User: The target is diphthamide biosynthesis protein 3 from Neurospora crassa: MSDEEYSIYDEVEIEDMTYDPALQTYSYPCPCGDKFEIALADLQDGQDIAVCPSCSLMVRVIFEVDNLPKAPDAAASIAVSA

The starting antibody Fv, numbered sequentially along each chain, is: VH: QVQLQESGPGLVKPSETLSLTCTVSGFSLDNPIEHWVRQAPGKGLEWLGVIFKENFVNYNTPFTSRLTISVDTSKNQFSLKLSSVTAADTAVYYCARNDGYYLMHWGQGTLVTVSS VL: EIVLTQSPDFQSVTPKEKVTITCRASQSVGSFLHWYQQKPDQSPKLLIKHARELISGIPSRFSGSGSGTDFTLTINSLEAEDAATYYCQQMNGRLWTFGQGTKLEIK

In silico complex, binder last:
Amino acid sequence: MSDEEYSIYDEVEIEDMTYDPALQTYSYPCPCGDKFEIALADLQDGQDIAVCPSCSLMVRVIFEVDNLPKAPDAAASIAVSA
Amino acid sequence: QVQLQESGPGLVKPSETLSLTCTVSGFSLDNPIEHWVRQAPGKGLEWLGVIFKENFVNYNTPFTSRLTISVDTSKNQFSLKLSSVTAADTAVYYCARNDGYYLMHWGQGTLVTVSS
Amino acid sequence: EIVLTQSPDFQSVTPKEKVTITCRASQSVGSFLHWYQQKPDQSPKLLIKHARELISGIPSRFSGSGSGTDFTLTINSLEAEDAATYYCQQMNGRLWTFGQGTKLEIK
Repeated sequence: MSDEEYSIYDEVEIEDMTYDPALQTYSYPCPCGDKFEIALADLQDGQDIAVCPSCSLMVRVIFEVDNLPKAPDAAASIAVSA
Repeated sequence: QVQLQESGPGLVKPSETLSLTCTVSGFSLDNPIEHWVRQAPGKGLEWLGVIFKENFVNYNTPFTSRLTISVDTSKNQFSLKLSSVTAADTAVYYCARNDGYYLMHWGQGTLVTVSS
Repeated sequence: EIVLTQSPDFQSVTPKEKVTITCRASQSVGSFLHWYQQKPDQSPKLLIKHARELISGIPSRFSGSGSGTDFTLTINSLEAEDAATYYCQQMNGRLWTFGQGTKLEIK
């Protein structure tokens, strides 16, 4: 369990993020020029922090679990079942 | 209380390097998200660039070859250098701190005139 | 790159009137459009973030609306102190860009 979520750069509605169905990843532009990223599986697991891989800034993703894509999500099911 | 203050020479000769420093207080530059913005007399705001932790930078396209932004955390300062200046670089220069997708805190600005 | 175009460039207005300023983005910026006020010889001051969220300490006569490409800043009952230039700003991509500005003068 991480304590770093308190350094939130901004909040982003999931409807404003870009979804890549091949990677099953949501992204949104980071001010550093890279993108914040969060996997669909992590959102389904109740995580709501997208992290920029380049500068380590974080945004909180605002979403409703019931509105998330369902298929294909076999990898997310494995994480939850453990 | 967050404060930013620009300093540096008000007059720079053409072809030389414009150099400014922003001194900060009320926050640490250990995790910087610090911007420079300028405004030519009578004109609008023009974003120059931003610096992040580990000296990661993002510069506005026209300035990529001439602009350097840097941070000195021990002095609570970050700096701007703009090389090969012309009269078109005459402007009020602002430093600003990022807090979200917008600029909440600004310095008072300093006029730099490029003239022979 | 996303271009922000404001309208009008200049407007002379009477106190107590409702004033509307628009900002149009060349591509969608979602809700990530922000408004600044700059009075003569002063630094810009953030008024509204995320299209409609009023910054603490800003008078309630200011409001913002819009999403996507078309945004509006409204001053519901203009005060003389509102004479200023207003800018919209976005960062939906790599670049931070401002509109060209809208100058309001009070008659």

Reply: All structures and binding effects here are computed, not measured.

User: What does heavy G100E/Y101I with light M91N do?

Reply: Heavy Gly100 hydrogen-bonds to target Tyr9, heavy Tyr101 contacts target Tyr9, Asp10, Tyr28, Pro29 and Pro31, and light Met91 meets that same Pro31. The mutant underperforms in silico. The pose shifts, isoleucine reaches only target Tyr28 and Pro29, and glutamate sits near target Asp10, probably repelling it.

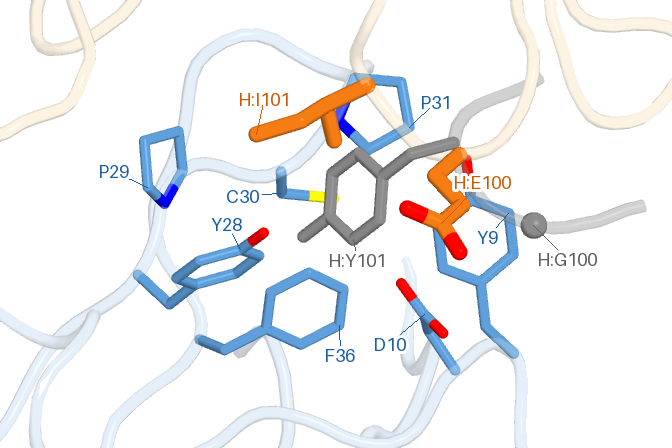
Heavy G100E/Y101I near target Tyr9, Asp10 and Tyr28, with old side chains gray, new ones orange and target residues blue. These views use one predicted model apiece and draw its polar contacts as dashes; the description keeps to bonds found in a majority of the models.

User: And heavy N98S/Y101W/L103I?

Reply: Heavy Asn98 bonds to and rests against target Tyr9, which heavy Tyr101 also touches; heavy Leu103 has no steady contact. Predicted binding is weaker. Serine keeps the hydrogen bond and tryptophan reaches target Phe36, but both lose packing against target Tyr9, a plausible cost.

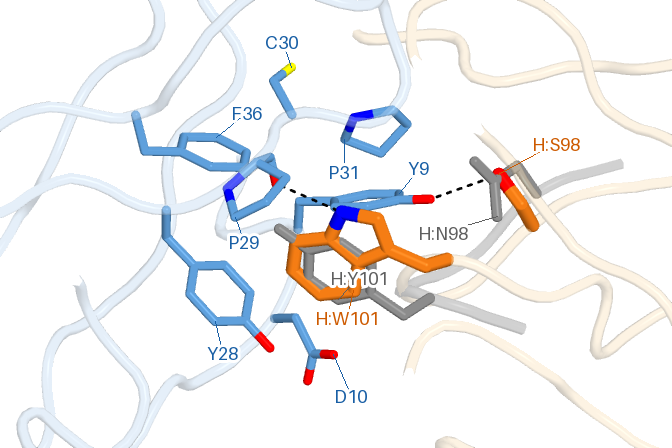
Heavy N98S/Y101W beside target Tyr9, Tyr28 and Phe36.

User: What about heavy F56H with light N92Y?

Reply: Heavy Phe56 lies against target Cys32, and light Asn92 grazes target Pro29. The predicted effect is negative. No reliable pose emerges to explain why.

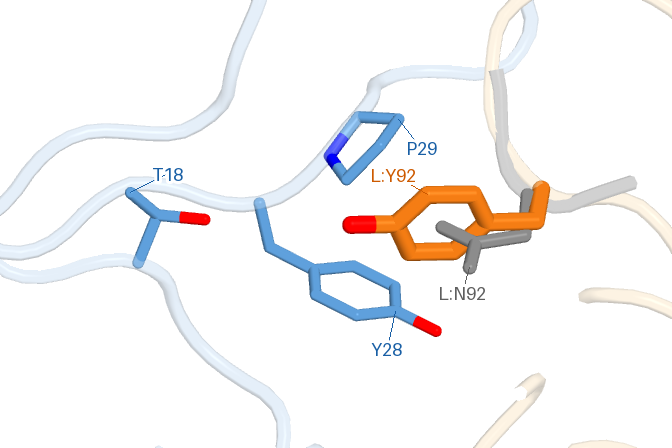
Light N92Y with target Thr18, Tyr28 and Pro29.

User: Heavy D99E with light S31K?

Reply: The original residues only brush target Tyr9 and Asp16, respectively. Predicted binding is essentially unchanged, so the parent sequence stays. Lysine forms a salt bridge with target Asp16, perhaps offset by lost heavy-chain contacts with target Tyr9.

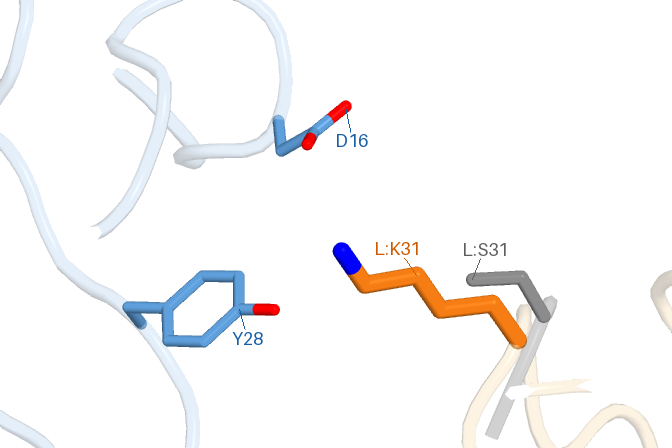
Light S31K near target Asp16 and Tyr28.

User: How does heavy F52H/G100F with light N92Y fare?

Reply: Heavy Phe52 covers target Pro31 and Cys32, heavy Gly100 bonds to target Tyr9, and light Asn92 skims target Pro29. The combination is predicted to be severely damaging. Without a dependable pose, no substitution can be singled out.

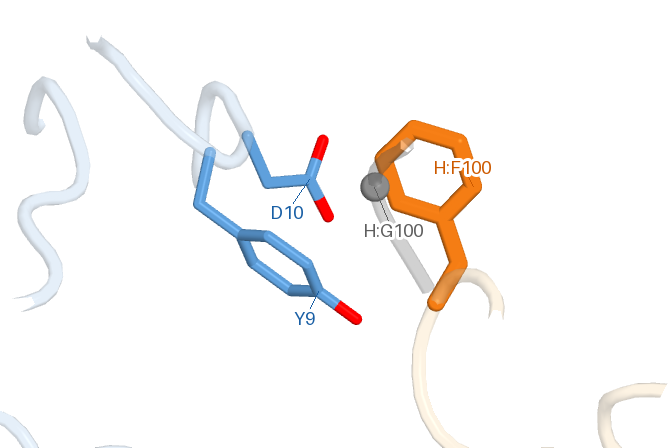
Heavy G100F with target Tyr9 and Asp10.

User: And heavy G100D/Y101T?

Reply: Both original residues engage target Tyr9, with the tyrosine extending across to target Pro31. The mutant probably underperforms in silico. In a shifted pose, threonine touches only target Tyr28 and aspartate approaches target Asp10, again suggesting lost ring packing and charge repulsion.

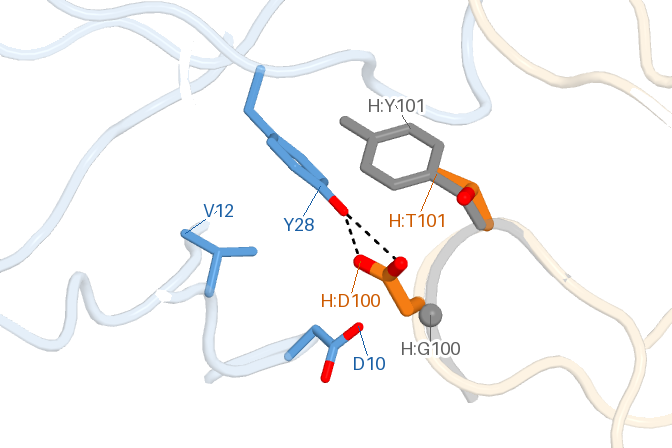
Heavy G100D/Y101T near target Asp10, Val12 and Tyr28.

User: What about heavy N55I/G100F with light G30S?

Reply: Heavy Asn55 has no stable contact, heavy Gly100 bonds to target Tyr9, and light Gly30 grazes target Asp16. The modelled interface improves slightly, making this the parent sequence. The pose shifts, and phenylalanine keeps a backbone hydrogen bond while lying against target Tyr9 and Asp10. That added surface may help, since the other new residues lack steady contacts, but its effect is not isolated.

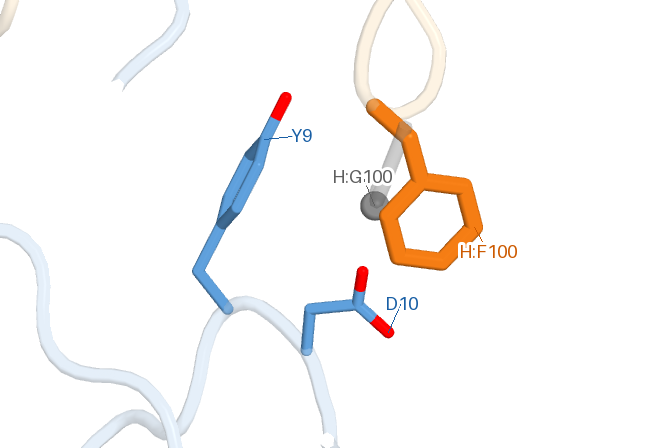
Heavy G100F beside target Tyr9 and Asp10.

User: What does heavy F56H with light N92Y do on this parent sequence?

Reply: Heavy Phe56 now contacts target Cys32, Ser54 and Cys55; light Asn92 still skims target Pro29. The pair is predicted to be tolerated, without gain, and is not kept. Histidine disengages and tyrosine only brushes the target, but the shifted pose brings heavy Leu29 onto target Tyr9 and Asp10, possibly compensating.

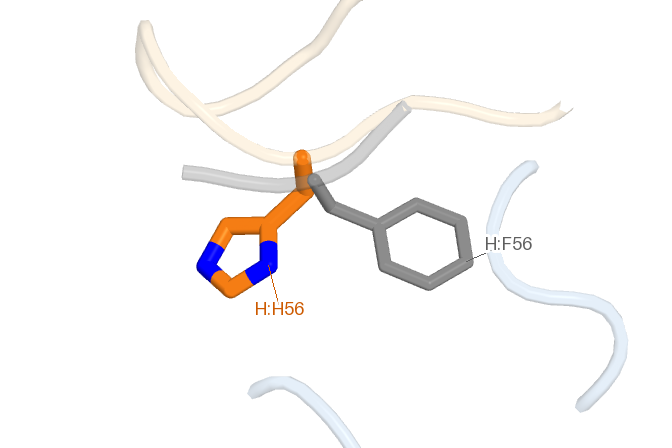
Heavy F56H, with no target residue close enough to draw.

User: And heavy I33F/F56H?

Reply: Heavy Ile33 scarcely reaches target Tyr9, while heavy Phe56 meets target Cys32, Ser54 and Cys55. Predicted binding is stronger, and this becomes the parent sequence. Heavy Phe33 spans target Tyr9, Pro31, Cys32 and Leu57, taking over some packing from heavy Phe52, and histidine bonds to the backbone of target Ser54. The larger side chain at heavy 33 plausibly fills this nonpolar patch better, though either substitution could contribute.

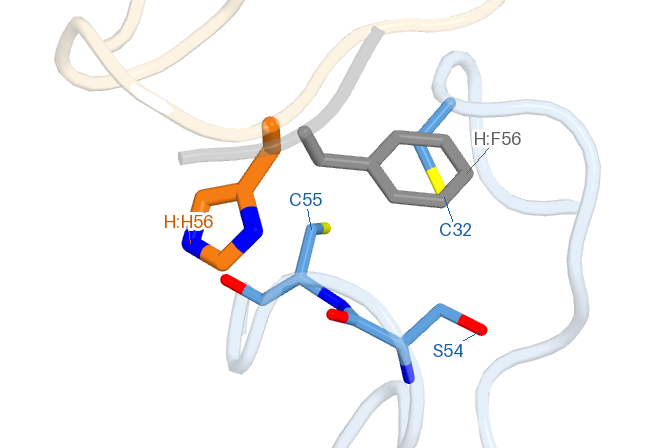
Heavy F56H near target Cys32, Ser54 and Cys55.

User: Heavy N31F/F33V with light G93Q?

Reply: Heavy Asn31 bonds to target Ser7, heavy Phe33 covers the nonpolar patch, and light Gly93 grazes target Gly33. The modelled interface deteriorates sharply. The pose is too uncertain to interpret, so losing the heavy Phe33 ring is only a possible cause.

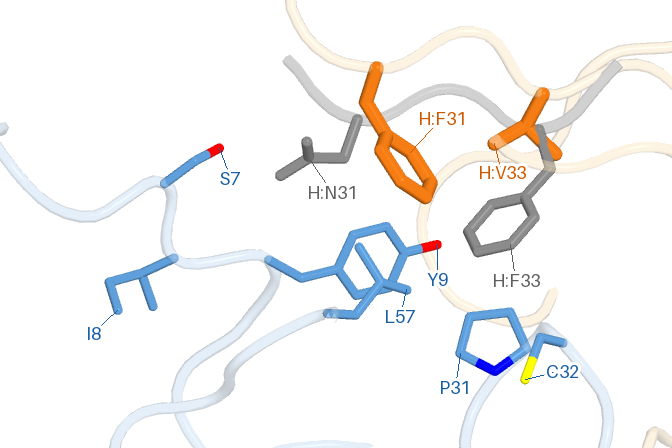
Heavy N31F/F33V with target Ser7, Tyr9, Pro31 and Leu57.

User: How about light S31K/G93D?

Reply: Light Ser31 has no lasting contact, and light Gly93 brushes target Gly33. The mutant outperforms the parent sequence in silico and replaces it. Lysine forms a salt bridge with target Asp16, aspartate makes no steady contact, and heavy Tyr101 gains contacts with target Tyr9 and Asp10. Charge pairing may help, although the same bridge brings no net gain alongside heavy D99E.

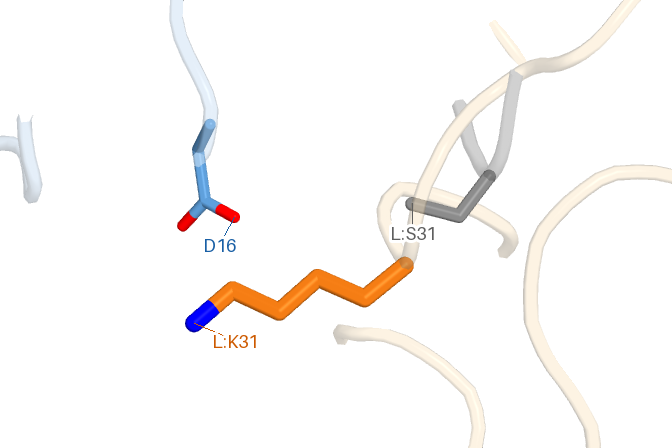
Light S31K beside target Asp16.

User: And heavy N31G with light N92G/R94S?

Reply: Heavy Asn31 now rests on target Tyr9 and Leu57, light Asn92 skims target Pro29 and Lys35, and light Arg94 meets target Gly33. The predicted effect is negative. Serine bonds to the backbone of target Gly33, but heavy Gly31 disengages and the light Lys31 salt bridge disappears, which likely outweighs that gain.

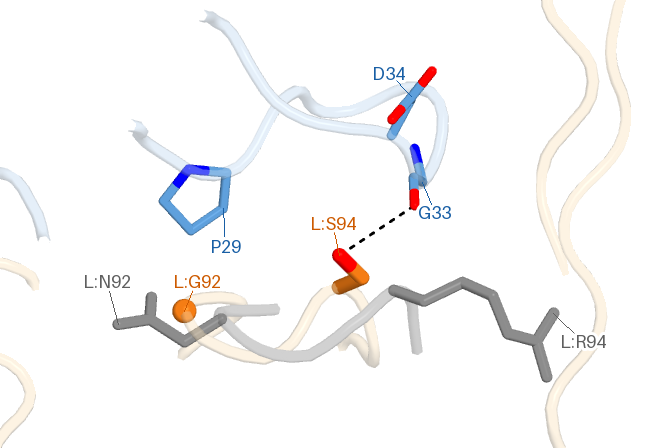
Light N92G/R94S near target Pro29, Gly33 and Asp34.

User: Light M91N/N92Y?

Reply: Light Met91 lies against target Pro29 and Pro31, while light Asn92 makes only glancing contact. Predicted binding is weaker. Tyrosine adds hydrogen bonds to target Thr18 and Lys35, but light Asn91 largely loses the prolines, whose nonpolar rings probably suit methionine better.

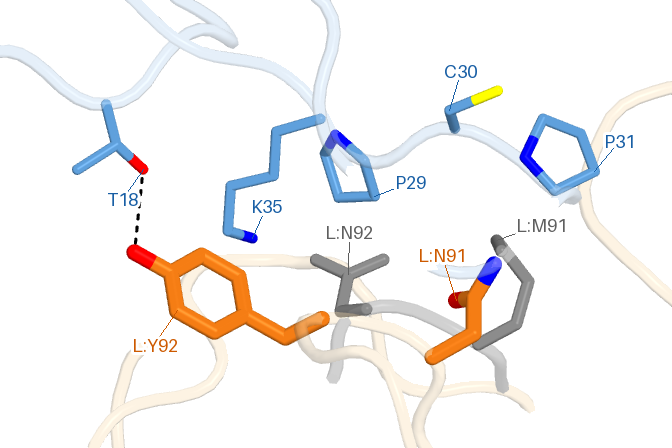
Light M91N/N92Y with target Thr18, Pro29, Pro31 and Lys35.

User: What does heavy N31D/P32G/F100K do?

Reply: Heavy Asn31 touches target Tyr9 and Leu57, heavy Pro32 has no steady partner, and heavy Phe100 covers target Tyr9 and Asp10. The mutant underperforms in silico. Lysine keeps those contacts and adds a salt bridge to target Asp10, but heavy Asp31 disengages. That loss, or a loop loosened by glycine, may be responsible.

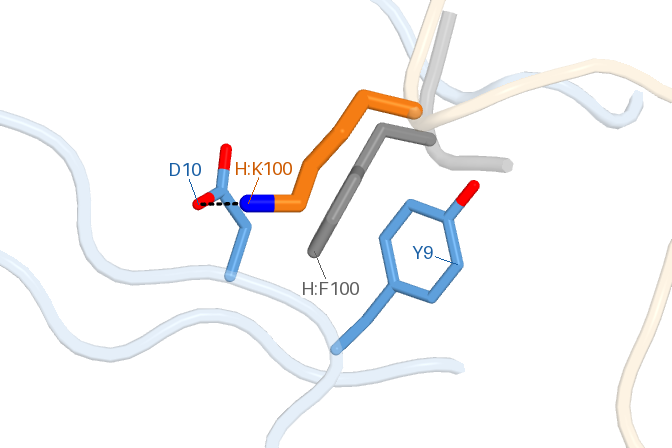
Heavy F100K beside target Tyr9 and Asp10.

User: Heavy F33P/N98S with light R94S?

Reply: Heavy Phe33 covers target Pro31, Cys32 and Leu57, heavy Asn98 bonds to target Tyr9, and light Arg94 meets target Gly33. Predicted binding is far weaker. Proline reaches only target Tyr9 and Pro31, and neither serine holds a firm contact, suggesting that lost packing and hydrogen bonding add up.

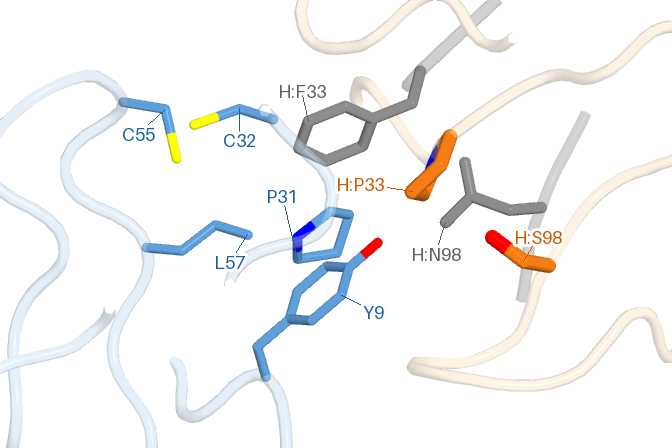
Heavy F33P/N98S near target Tyr9, Pro31, Cys32 and Leu57.

User: And heavy N58Y/Y101H with light M91F?

Reply: Heavy Asn58 bonds to the backbone of target Cys32, heavy Tyr101 spans target Tyr9, Asp10, Tyr28 and Pro31, and light Met91 touches target Pro29 and Pro31. The predicted effect is strongly negative. The pose shifts, heavy Tyr58 loses the bond, histidine packs only against target Glu11, and phenylalanine meets target Tyr28 and Pro29. The central contacts appear to be disrupted together.

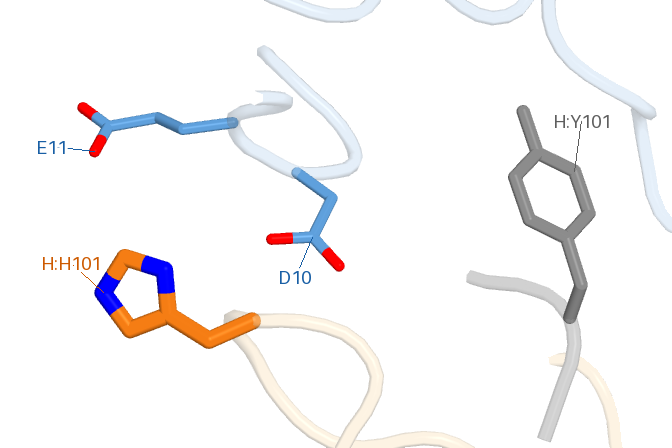
Heavy Y101H with target Asp10 and Glu11.

User: What about light S30N/N92W/W96R?

Reply: Light Ser30 grazes target Asp16, light Asn92 skims target Pro29 and Lys35, and light Trp96 rests on target Pro31 and bonds to its backbone. Predicted binding is about the same, so the parent sequence stays. Light Asn30 remains peripheral, and arginine keeps the bond without the packing. Light Trp92 may compensate by settling against target Pro29 and Lys35.

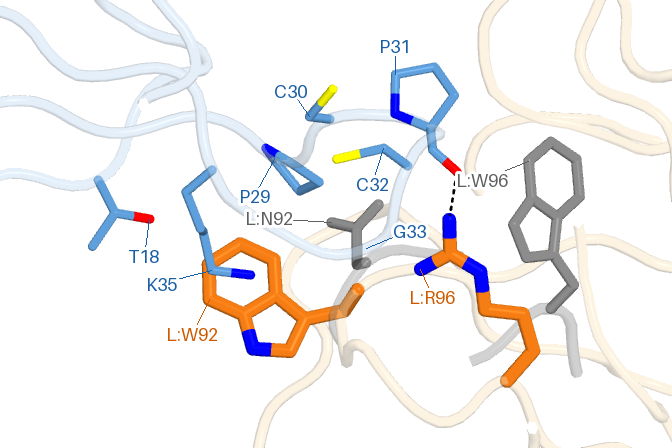
Light N92W/W96R near target Pro29, Pro31 and Lys35.

User: Which design is best overall?

Reply: It carries heavy I33F/N55I/F56H/G100F and light G30S/S31K/G93D. Its predicted binding is far stronger than the starting design's, with moderate confidence in the modelled interface.

Its sequence is: VH: QVQLQESGPGLVKPSETLSLTCTVSGFSLDNPFEHWVRQAPGKGLEWLGVIFKEIHVNYNTPFTSRLTISVDTSKNQFSLKLSSVTAADTAVYYCARNDFYYLMHWGQGTLVTVSS VL: EIVLTQSPDFQSVTPKEKVTITCRASQSVSKFLHWYQQKPDQSPKLLIKHARELISGIPSRFSGSGSGTDFTLTINSLEAEDAATYYCQQMNDRLWTFGQGTKLEIK

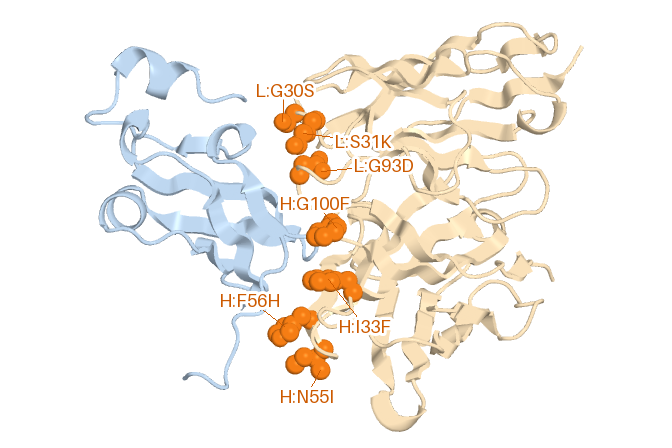
The final complex, with the target pale blue, the binder pale orange and substituted side chains as orange spheres.

User: What does this target want from a binder?

Reply: The predictions favor aromatic side chains at the center: heavy Phe33 on target Pro31, Cys32 and Leu57, heavy Phe100 on target Tyr9 and Asp10, and heavy Tyr101 reaching from those two to target Tyr28 and Pro31. Light Phe32 and Met91 extend the nonpolar cover. Around them, the models favor hydrogen bonds from heavy Asn98 to target Tyr9 and from heavy Asn58 and light Trp96 to the target backbone, packing by heavy Asn31, and a positive charge at light 31 facing target Asp16.

They disfavor acidic residues at heavy 100 beside target Asp10, small residues at heavy 33, and the tested replacements for heavy Asn31, heavy Tyr101 and light Met91. Because every mutant combines substitutions, these single-position preferences remain inferences.